The starting design is a 71-residue helical minibinder that sits against a DUF6017 domain-containing protein from Eubacteriales.

Target sequence: MEAYRQVIKENIEYDILSVKLKSDISMLDEIVDLLTETVCTGKSSLVIAGDTYPAAVVKSKLLKLNSEHIEYVIDCMHANTTDIRNIKKYLLAALFNAPSTIDSYYTSKVNHDMYGGNYE

Starting design: PIDKKLVKEFLKAIKEKDLRKAKMVALKILMKGGYVKEMLRFLIKRKKYNPILYERLIRFVYLYYIREKRQ

Computed backbone of the complex, before any changes:
């Protein structure tokens, strides 16, 4: 378990995120804990957002998460309503799906913020 | 005013393709304030030289920008 925690922390660049996101350090640490316990599961399959996946698939995807995925999920949590009944299930689903949703979201917003509506 | 030594360190890290160091130095520059949009424009303009490297830096800086506006 501790070996996977260190791999996860390295993959997400925890040393940088802990400085950058110091106001959200509790959520960052909760995410690290959730990822570590999920990756270390003894189960053969996991349910994520109502769908069943082989544990090896889930582990592979979660170990590929980087700092951008983590920060994106934390930003989503801030933009979301406070009416979340099972925070662990919500976080896990958001983390699992982050690689598929992040690129179009940020590419569009960067172009809009830098060039949209402004002269030049 | 912007710290010229930090700017040189940032450019050196980019030249060496040391993404992690580039992020650390960028964070130091951003925390002093005032240059988020200038840094974004610089990175977007240079994206063609190394699209993967610059896209990672753009997102890193952009996420700092949106958090700054939220606070």
């Amino acid at each position: 378990m501790e070996a996977y925690r260190q791999v996860i922390k390295e993959n997400i660049e925890y040393d940088i995120l802990s400085v950058k996101l110091k106001s959200d350090i509790s959520m960052l640490d909760e995410i690290v804990d959730l990822l570590t316990e999920t990756v270390c599961t003894g189960k053969s399959s996991l349910v994520i957002a109502g769908d069943t996946y082989p544990a090896a698939v889930v582990k592979s995807k979660l170990l590929k998460l980087n700092s951008e995925h983590i920060e994106y999920v934390i930003d989503c949590m801030h933009a979301n309503t406070t009416d979340i009944r099972n925070i662990k299930k919500y976080l896990l689903a958001a983390l699992f799906n982050a690689p598929s949703t992040i690129d179009s979201y940020y590419t569009s917003k960067v172009n809009h913020d830098m060039y949209g509506g402004n002269y030049e | 005013p912007i710290d010229k030594k930090l700017v040189k360190e940032f450019l050196k890290a980019i030249k060496e393709k040391d993404l992690r160091k580039a992020k650390m130095v960028a964070l130091k520059i951003l925390m002093k304030g005032g240059y988020v949009k200038e840094m974004l424009r610089f990175l977007i303009k240079r994206k063609k030289y190394n699209p993967i490297l610059y896209e990672r830096l753009i997102r890193f800086v952009y996420l700092y920008y949106i958090r700054e506006k939220r606070q």

The binder's helix 2 pairs basic side chains with the target's Glu10, Glu13 and Asp15, while helix 3 rests on the target's Met114 and Tyr115. Helix 4 supplies most of the interface, reaching target residues from Lys20 to Glu68 and Asp113. All structures and effects described here come from computational prediction and evaluation of the interface, not from measurement. Each round mutates the current lead, initially the starting design.

Round 1 combines p.Arg41Glu and p.Phe60Leu. Arg41 lies against target Met114, while Phe60 touches target Ile16 and Lys20, with a backbone hydrogen bond to the latter. The calculation strongly disfavors the pair. No reliable binding geometry emerges, so the charge reversal and the lost ring cannot be judged separately.

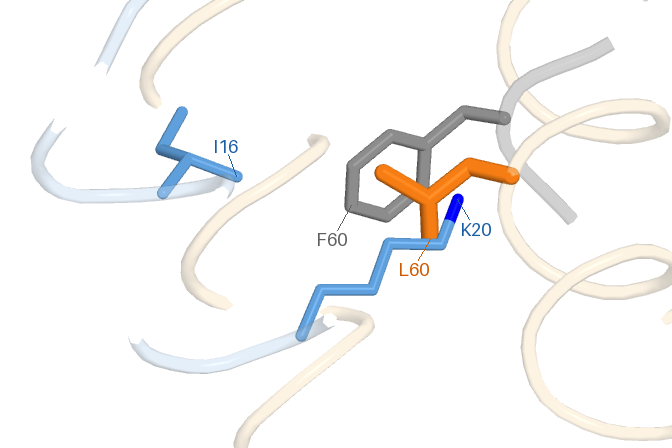
The p.Phe60Leu site near target Ile16 and Lys20, with the old side chain gray, the new one orange and target residues blue. Only one of the repeated predictions is pictured each time, with dashes for its possible hydrogen bonds; some don't hold up in repeat predictions, and the text doesn't count them.

Round 2 makes p.Leu63Tyr in helix 4, where leucine touches target Glu71 and Tyr106. The variant is expected to be a stronger binder and becomes the current lead. Tyrosine meets target Glu71 and Tyr72, and binder Arg67 gains a salt bridge to that glutamate, so the benefit may partly come through neighbors.

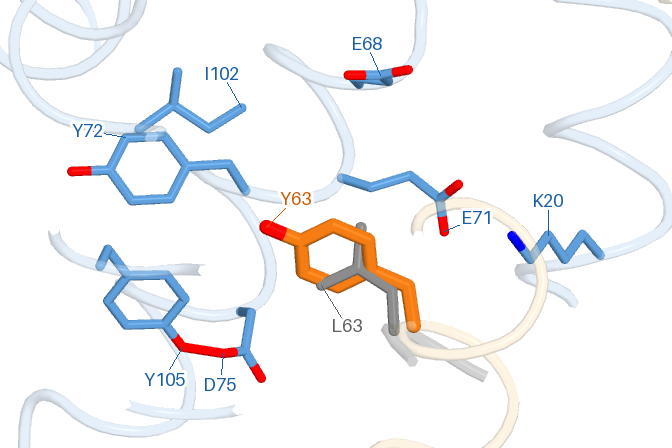
The p.Leu63Tyr site with target Glu71, Tyr72 and Asp75.

Round 3 pairs p.Ile44Asn with p.Arg67Glu. Ile44 rests on target Tyr115; Arg67 contacts target Glu71 and Leu21, close to the target's positive Lys20. Together they are expected to hurt. Asn44 only grazes target Met114 and Glu67 approaches target Asp24, suggesting lost packing and charge repulsion.

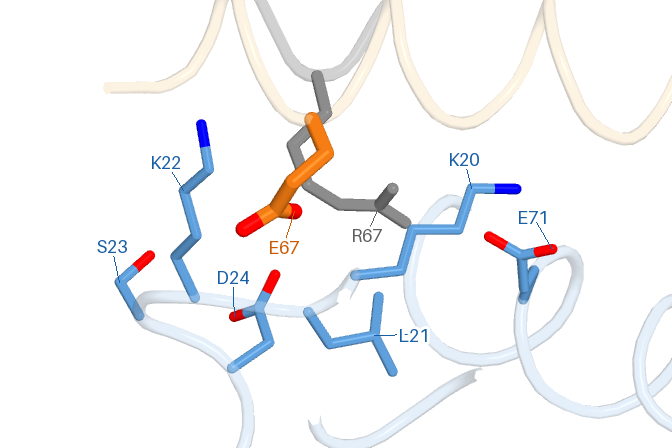
The p.Arg67Glu site with target Lys20, Leu21, Asp24 and Glu71.

Round 4 tries p.Arg20Gln and p.Ile44Met. Arg20 forms salt bridges with target Glu10 and Asp15, and Ile44 touches target Tyr115. A weaker binder is expected. Methionine reaches target Met114 as well as Tyr115, but neutral glutamine loses the bridges, a plausible cost at this acidic patch.

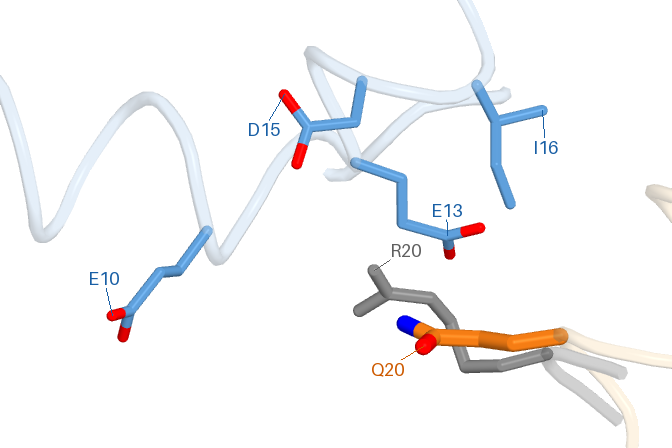
The p.Arg20Gln site with target Glu10, Asp15 and Ile16.

Round 5 introduces p.Tyr63Met and p.Arg67Glu. Tyr63 lies on target Glu71 and Tyr72, while Arg67 bridges to target Glu71 beside Lys20. The calculation favors this variant, which becomes the current lead. Flexible Met63 fits against target Glu71, Asp75 and Tyr106. Glu67 turns a like-charge encounter with target Lys20 into a salt bridge, though it remains near the acidic Glu71. Either mutation could contribute, and p.Arg67Glu has now fared differently with different partners.

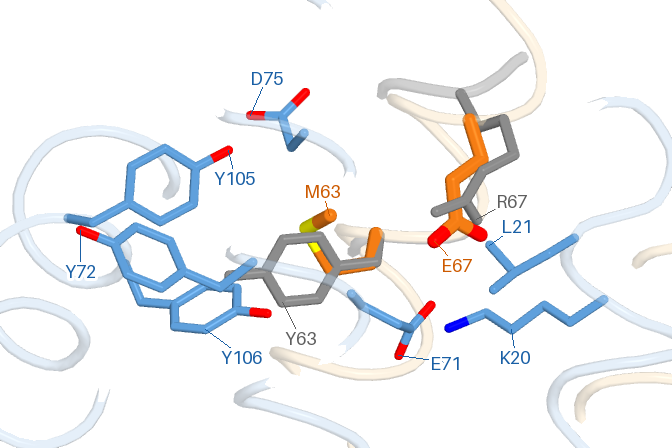
The p.Tyr63Met and p.Arg67Glu sites with target Lys20, Glu71, Asp75 and Tyr106.

In round 6, p.Arg59Ser replaces a helix 4 arginine that bridges target Glu68 and Asp103 and leans on Tyr106. This is expected to hurt greatly. The binder can no longer be placed reliably, probably because short, neutral serine cannot link those acids.

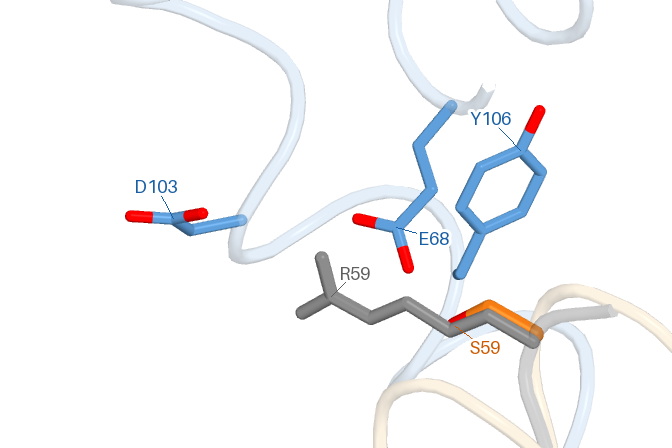
The p.Arg59Ser site with target Glu68, Asp103 and Tyr106.

Round 7 tests p.Tyr64Trp, changing a ring that rests on target Lys20. The result is expected to be a much weaker binder. Tryptophan still touches that lysine, but binder Glu67 leaves target Leu21 and binder Arg70 loses its bridge to target Asp24. The larger ring may displace this end of helix 4.

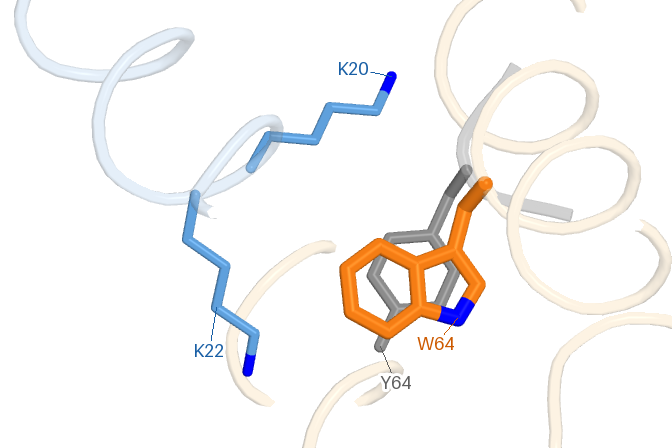
The p.Tyr64Trp site with target Lys20 and Lys22.

Round 8 brings p.Lys37Leu and p.Arg56Leu. Lys37 grazes target Met114, and Arg56 forms a salt bridge with target Glu68. The pair is strongly disfavored by the calculation. With no dependable model of the complex, the lost charge pair is only a possible explanation.

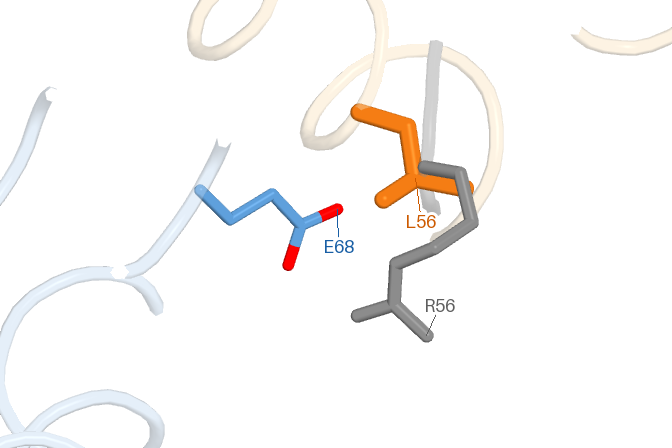
The p.Arg56Leu site near target Glu68, with the variant overlaid on the earlier design's pose.

Round 9 combines p.Ile44Glu and p.Arg59Trp. Ile44 touches target Met114, and Arg59 links target Glu68 and Asp103. These mutations are expected to hurt. Glu44 hydrogen-bonds to target Tyr115, and Trp59 spreads over target Glu68, Tyr105, Tyr106 and Val110, but the new contacts apparently do not make up for those lost.

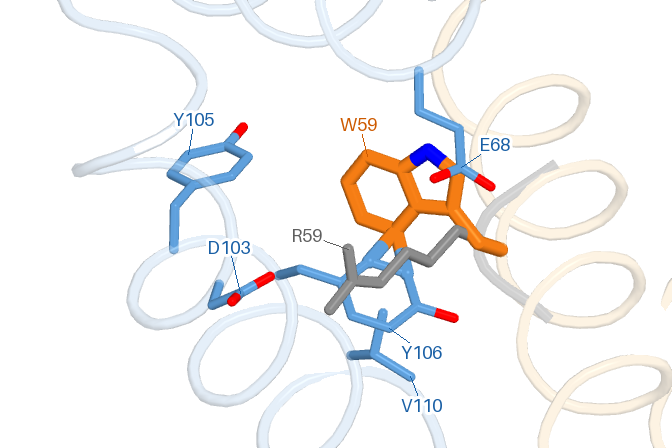
The p.Arg59Trp site with target Glu68, Asp103, Tyr105 and Tyr106.

Round 10 applies p.Arg59Gln and p.Tyr64Leu to the same bridging arginine and the ring on target Lys20. A far weaker binder is expected. No trustworthy placement results; losing the charge, the ring or both may be responsible.

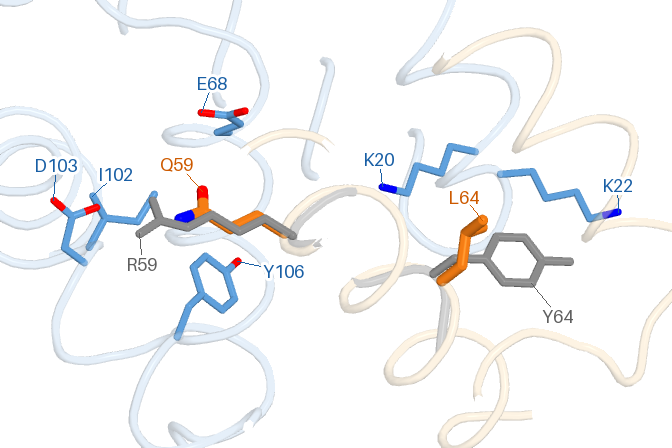
The p.Arg59Gln and p.Tyr64Leu sites with target Lys20, Glu68 and Asp103.

Round 11 makes p.Lys37Asn and p.Lys47Arg in helix 3. Lys37 skims target Met114, and Lys47 has no lasting target contact. The pair is expected to help and is carried forward. Asn37 stays off the target, Arg47 just brushes target Tyr115, and binder Tyr62 gains contact with target Met114. These small changes do not clearly explain the gain.

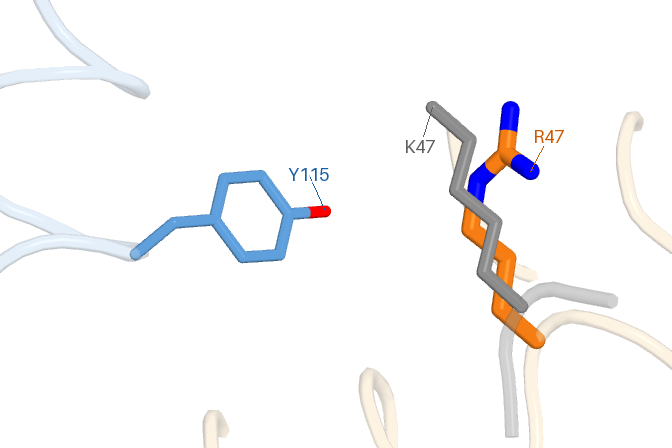
The p.Lys47Arg site with target Tyr115.

Round 12 tries p.Arg59Phe and p.Tyr62Trp. Arg59 bridges target Glu68 and Asp103, while Tyr62 hydrogen-bonds to target Asp113 and touches Met114. The calculation disfavors them. Phe59 lies on target Glu68, Tyr105 and Tyr106, and Trp62 on target Lys109, Val110 and Met114. Packing again seems a poor substitute for polar bonds to the target's acids.

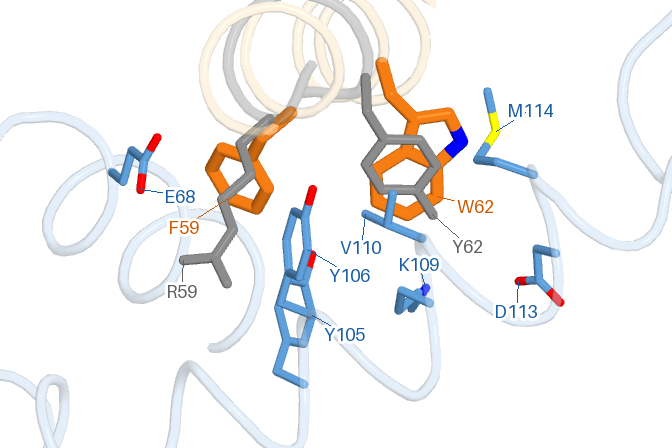
The p.Arg59Phe and p.Tyr62Trp sites with target Glu68, Tyr106, Val110 and Asp113.

Round 13 pairs p.Arg41Gln with p.Tyr62Lys. Arg41 now has no persistent target contact, whereas Tyr62 engages target Asp113 and Met114. The combination is expected to hurt badly. Neither new residue holds onto the target, the binder shifts, and its Glu67 loses the bridge to target Lys20. A positive charge apparently cannot stand in for the tyrosine, even though its partner is acidic.

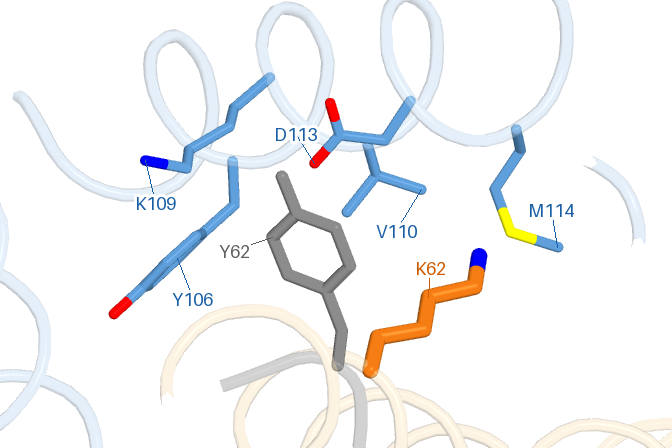
The p.Tyr62Lys site with target Lys109, Asp113 and Met114.

Round 14 introduces p.Pro1Gly at the amino terminus and p.Gly33Tyr in helix 2, both at positions without stable target contact. The variant is expected to be a stronger binder and becomes the current lead. The new residues also stay off the target, and binder Arg20 loses contact with target Ile16, so the contacts leave this gain unexplained.

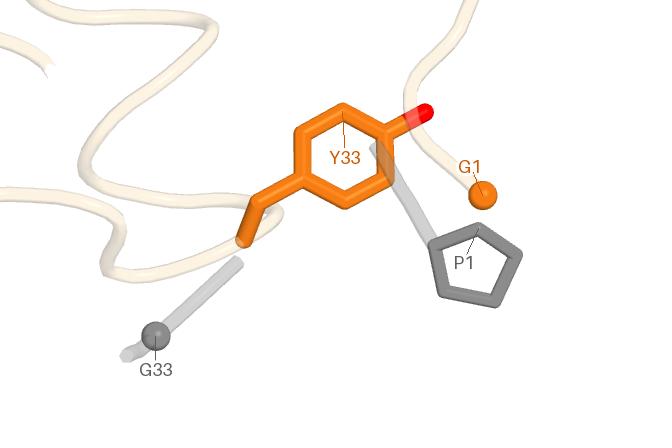
The p.Pro1Gly and p.Gly33Tyr sites, with no target residue near enough to draw.

Round 15 combines p.Ile44Asn and p.Lys48Pro. Ile44 sits on target Met114 and Tyr115, while Lys48 has no regular target partner. The calculation disfavors the pair. Asn44 scarcely reaches target Tyr115, and binder Glu67 loses its bridge to target Lys20. Proline may also strain helix 3.

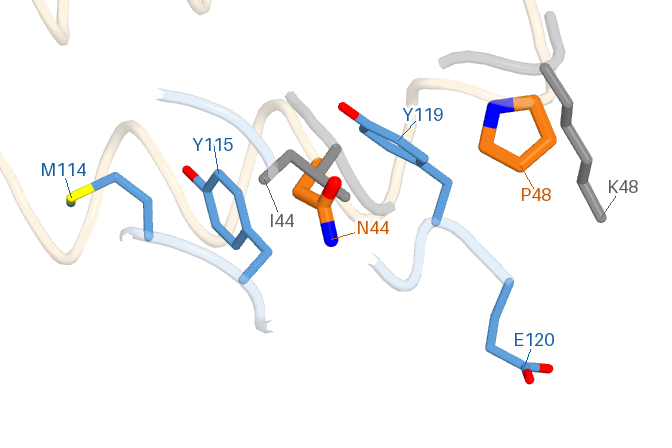
The p.Ile44Asn and p.Lys48Pro sites with target Met114 and Tyr115.

Round 16 joins p.Lys32Arg, at a helix 2 position without lasting target contact, to p.Ile44Asn, over target Met114 and Tyr115. A weaker binder is expected. Asn44 keeps both contacts and adds a hydrogen bond to the tyrosine, but binder Glu67 again loses its bridge, which may matter more.

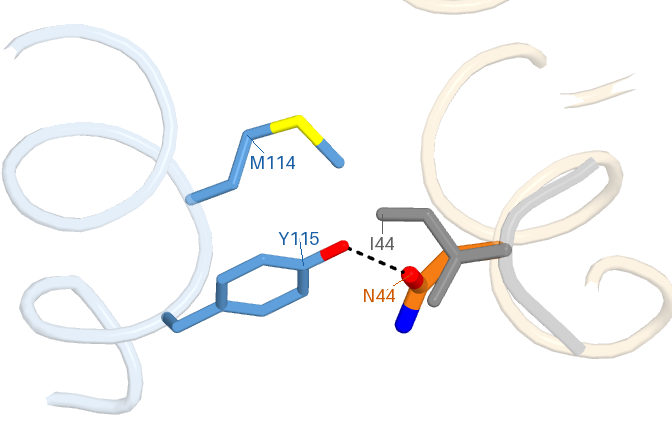
The p.Ile44Asn site with target Met114 and Tyr115.

In round 17, p.Glu16Asn changes a helix 1 residue with no stable hold on the target. The calculation is essentially indifferent, and the current lead stays. Asn16 also lies off the interface, and binder Gln71 loses its hydrogen bond to target Ser23 at little apparent cost.

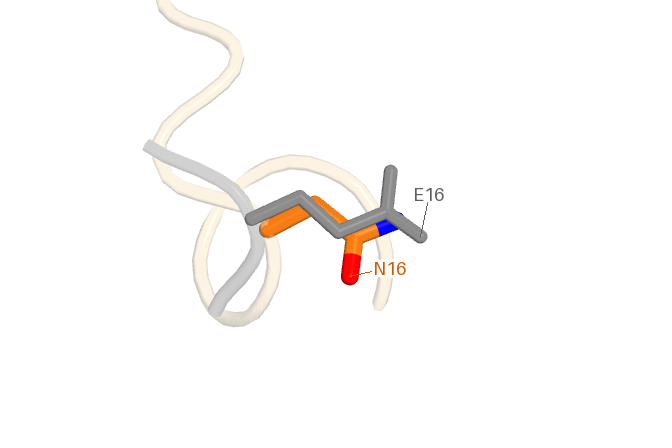
The p.Glu16Asn site, with no target residue near enough to draw.

Round 18 tests p.Ile44Asn alone, replacing the isoleucine on target Met114 and Tyr115. It is expected to hurt. Asn44 hydrogen-bonds to the tyrosine but leaves the methionine, and binder Glu67 trades its bridge to target Lys20 for a place beside target Asp24. Isoleucine may therefore help seat the whole binder, and its loss could account for the earlier rounds containing this mutation.

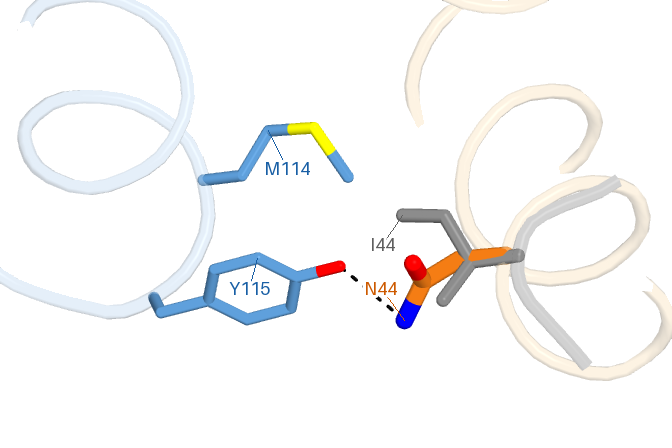
The p.Ile44Asn site beside target Met114 and Tyr115.

Round 19 makes p.Arg59Pro and p.Glu68Lys. Arg59 bridges target Glu68 and Asp103, while the binder's own Glu68 pairs with target Lys22. The calculation strongly disfavors the variant. Pro59 keeps only target Tyr106, and Lys68 finds no partner. Lost salt bridges and a proline within helix 4 are both likely costs.

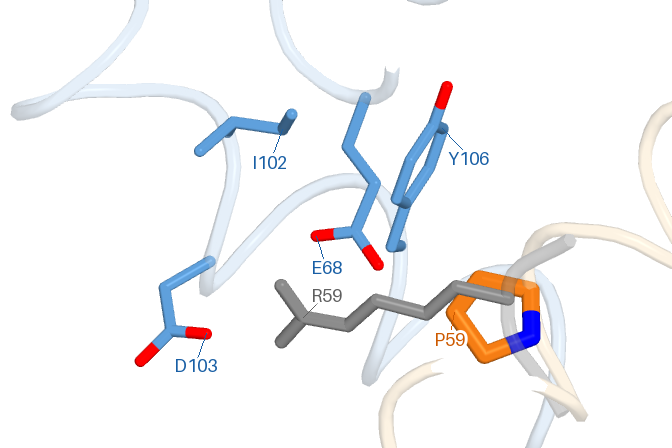
The p.Arg59Pro site with target Glu68, Asp103 and Tyr106.

The best design comes from round 14 and is expected to be a much stronger binder than the start. Its net mutations are p.Pro1Gly, p.Gly33Tyr, p.Lys37Asn, p.Lys47Arg, p.Leu63Met and p.Arg67Glu.

Final design: GIDKKLVKEFLKAIKEKDLRKAKMVALKILMKYGYVNEMLRFLIKRRKYNPILYERLIRFVYMYYIEEKRQ

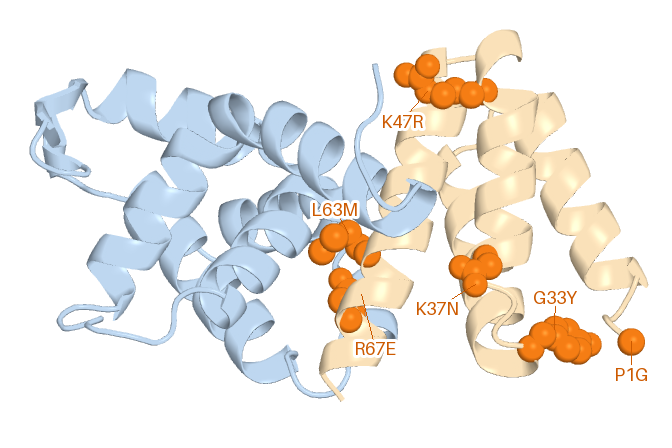
The final complex, with the target pale blue, the binder pale orange and side chains that differ from the start as orange spheres.

Against this target, the predictions favor a binder with complementary charges. The clearest case is Arg59 between target Glu68 and Asp103. Paired mutations also suggest keeping Arg20 by target Glu10 and Asp15, Arg56 by target Glu68, and the binder's Glu68 by target Lys22. Flexible Met63 is favored together with Glu67, which pairs with target Lys20.

For packing, the predictions favor hydrophobic Ile44 on target Met114 and Tyr115, and Tyr64 on target Lys20. Less directly, they support aromatic Phe60 on target Ile16 and a hydrogen-bonding Tyr62 at target Asp113. They argue against uncharged residues at binder position 59, polar ones at 44, the extra bulk of tryptophan at 64, and probably proline within the interface helices.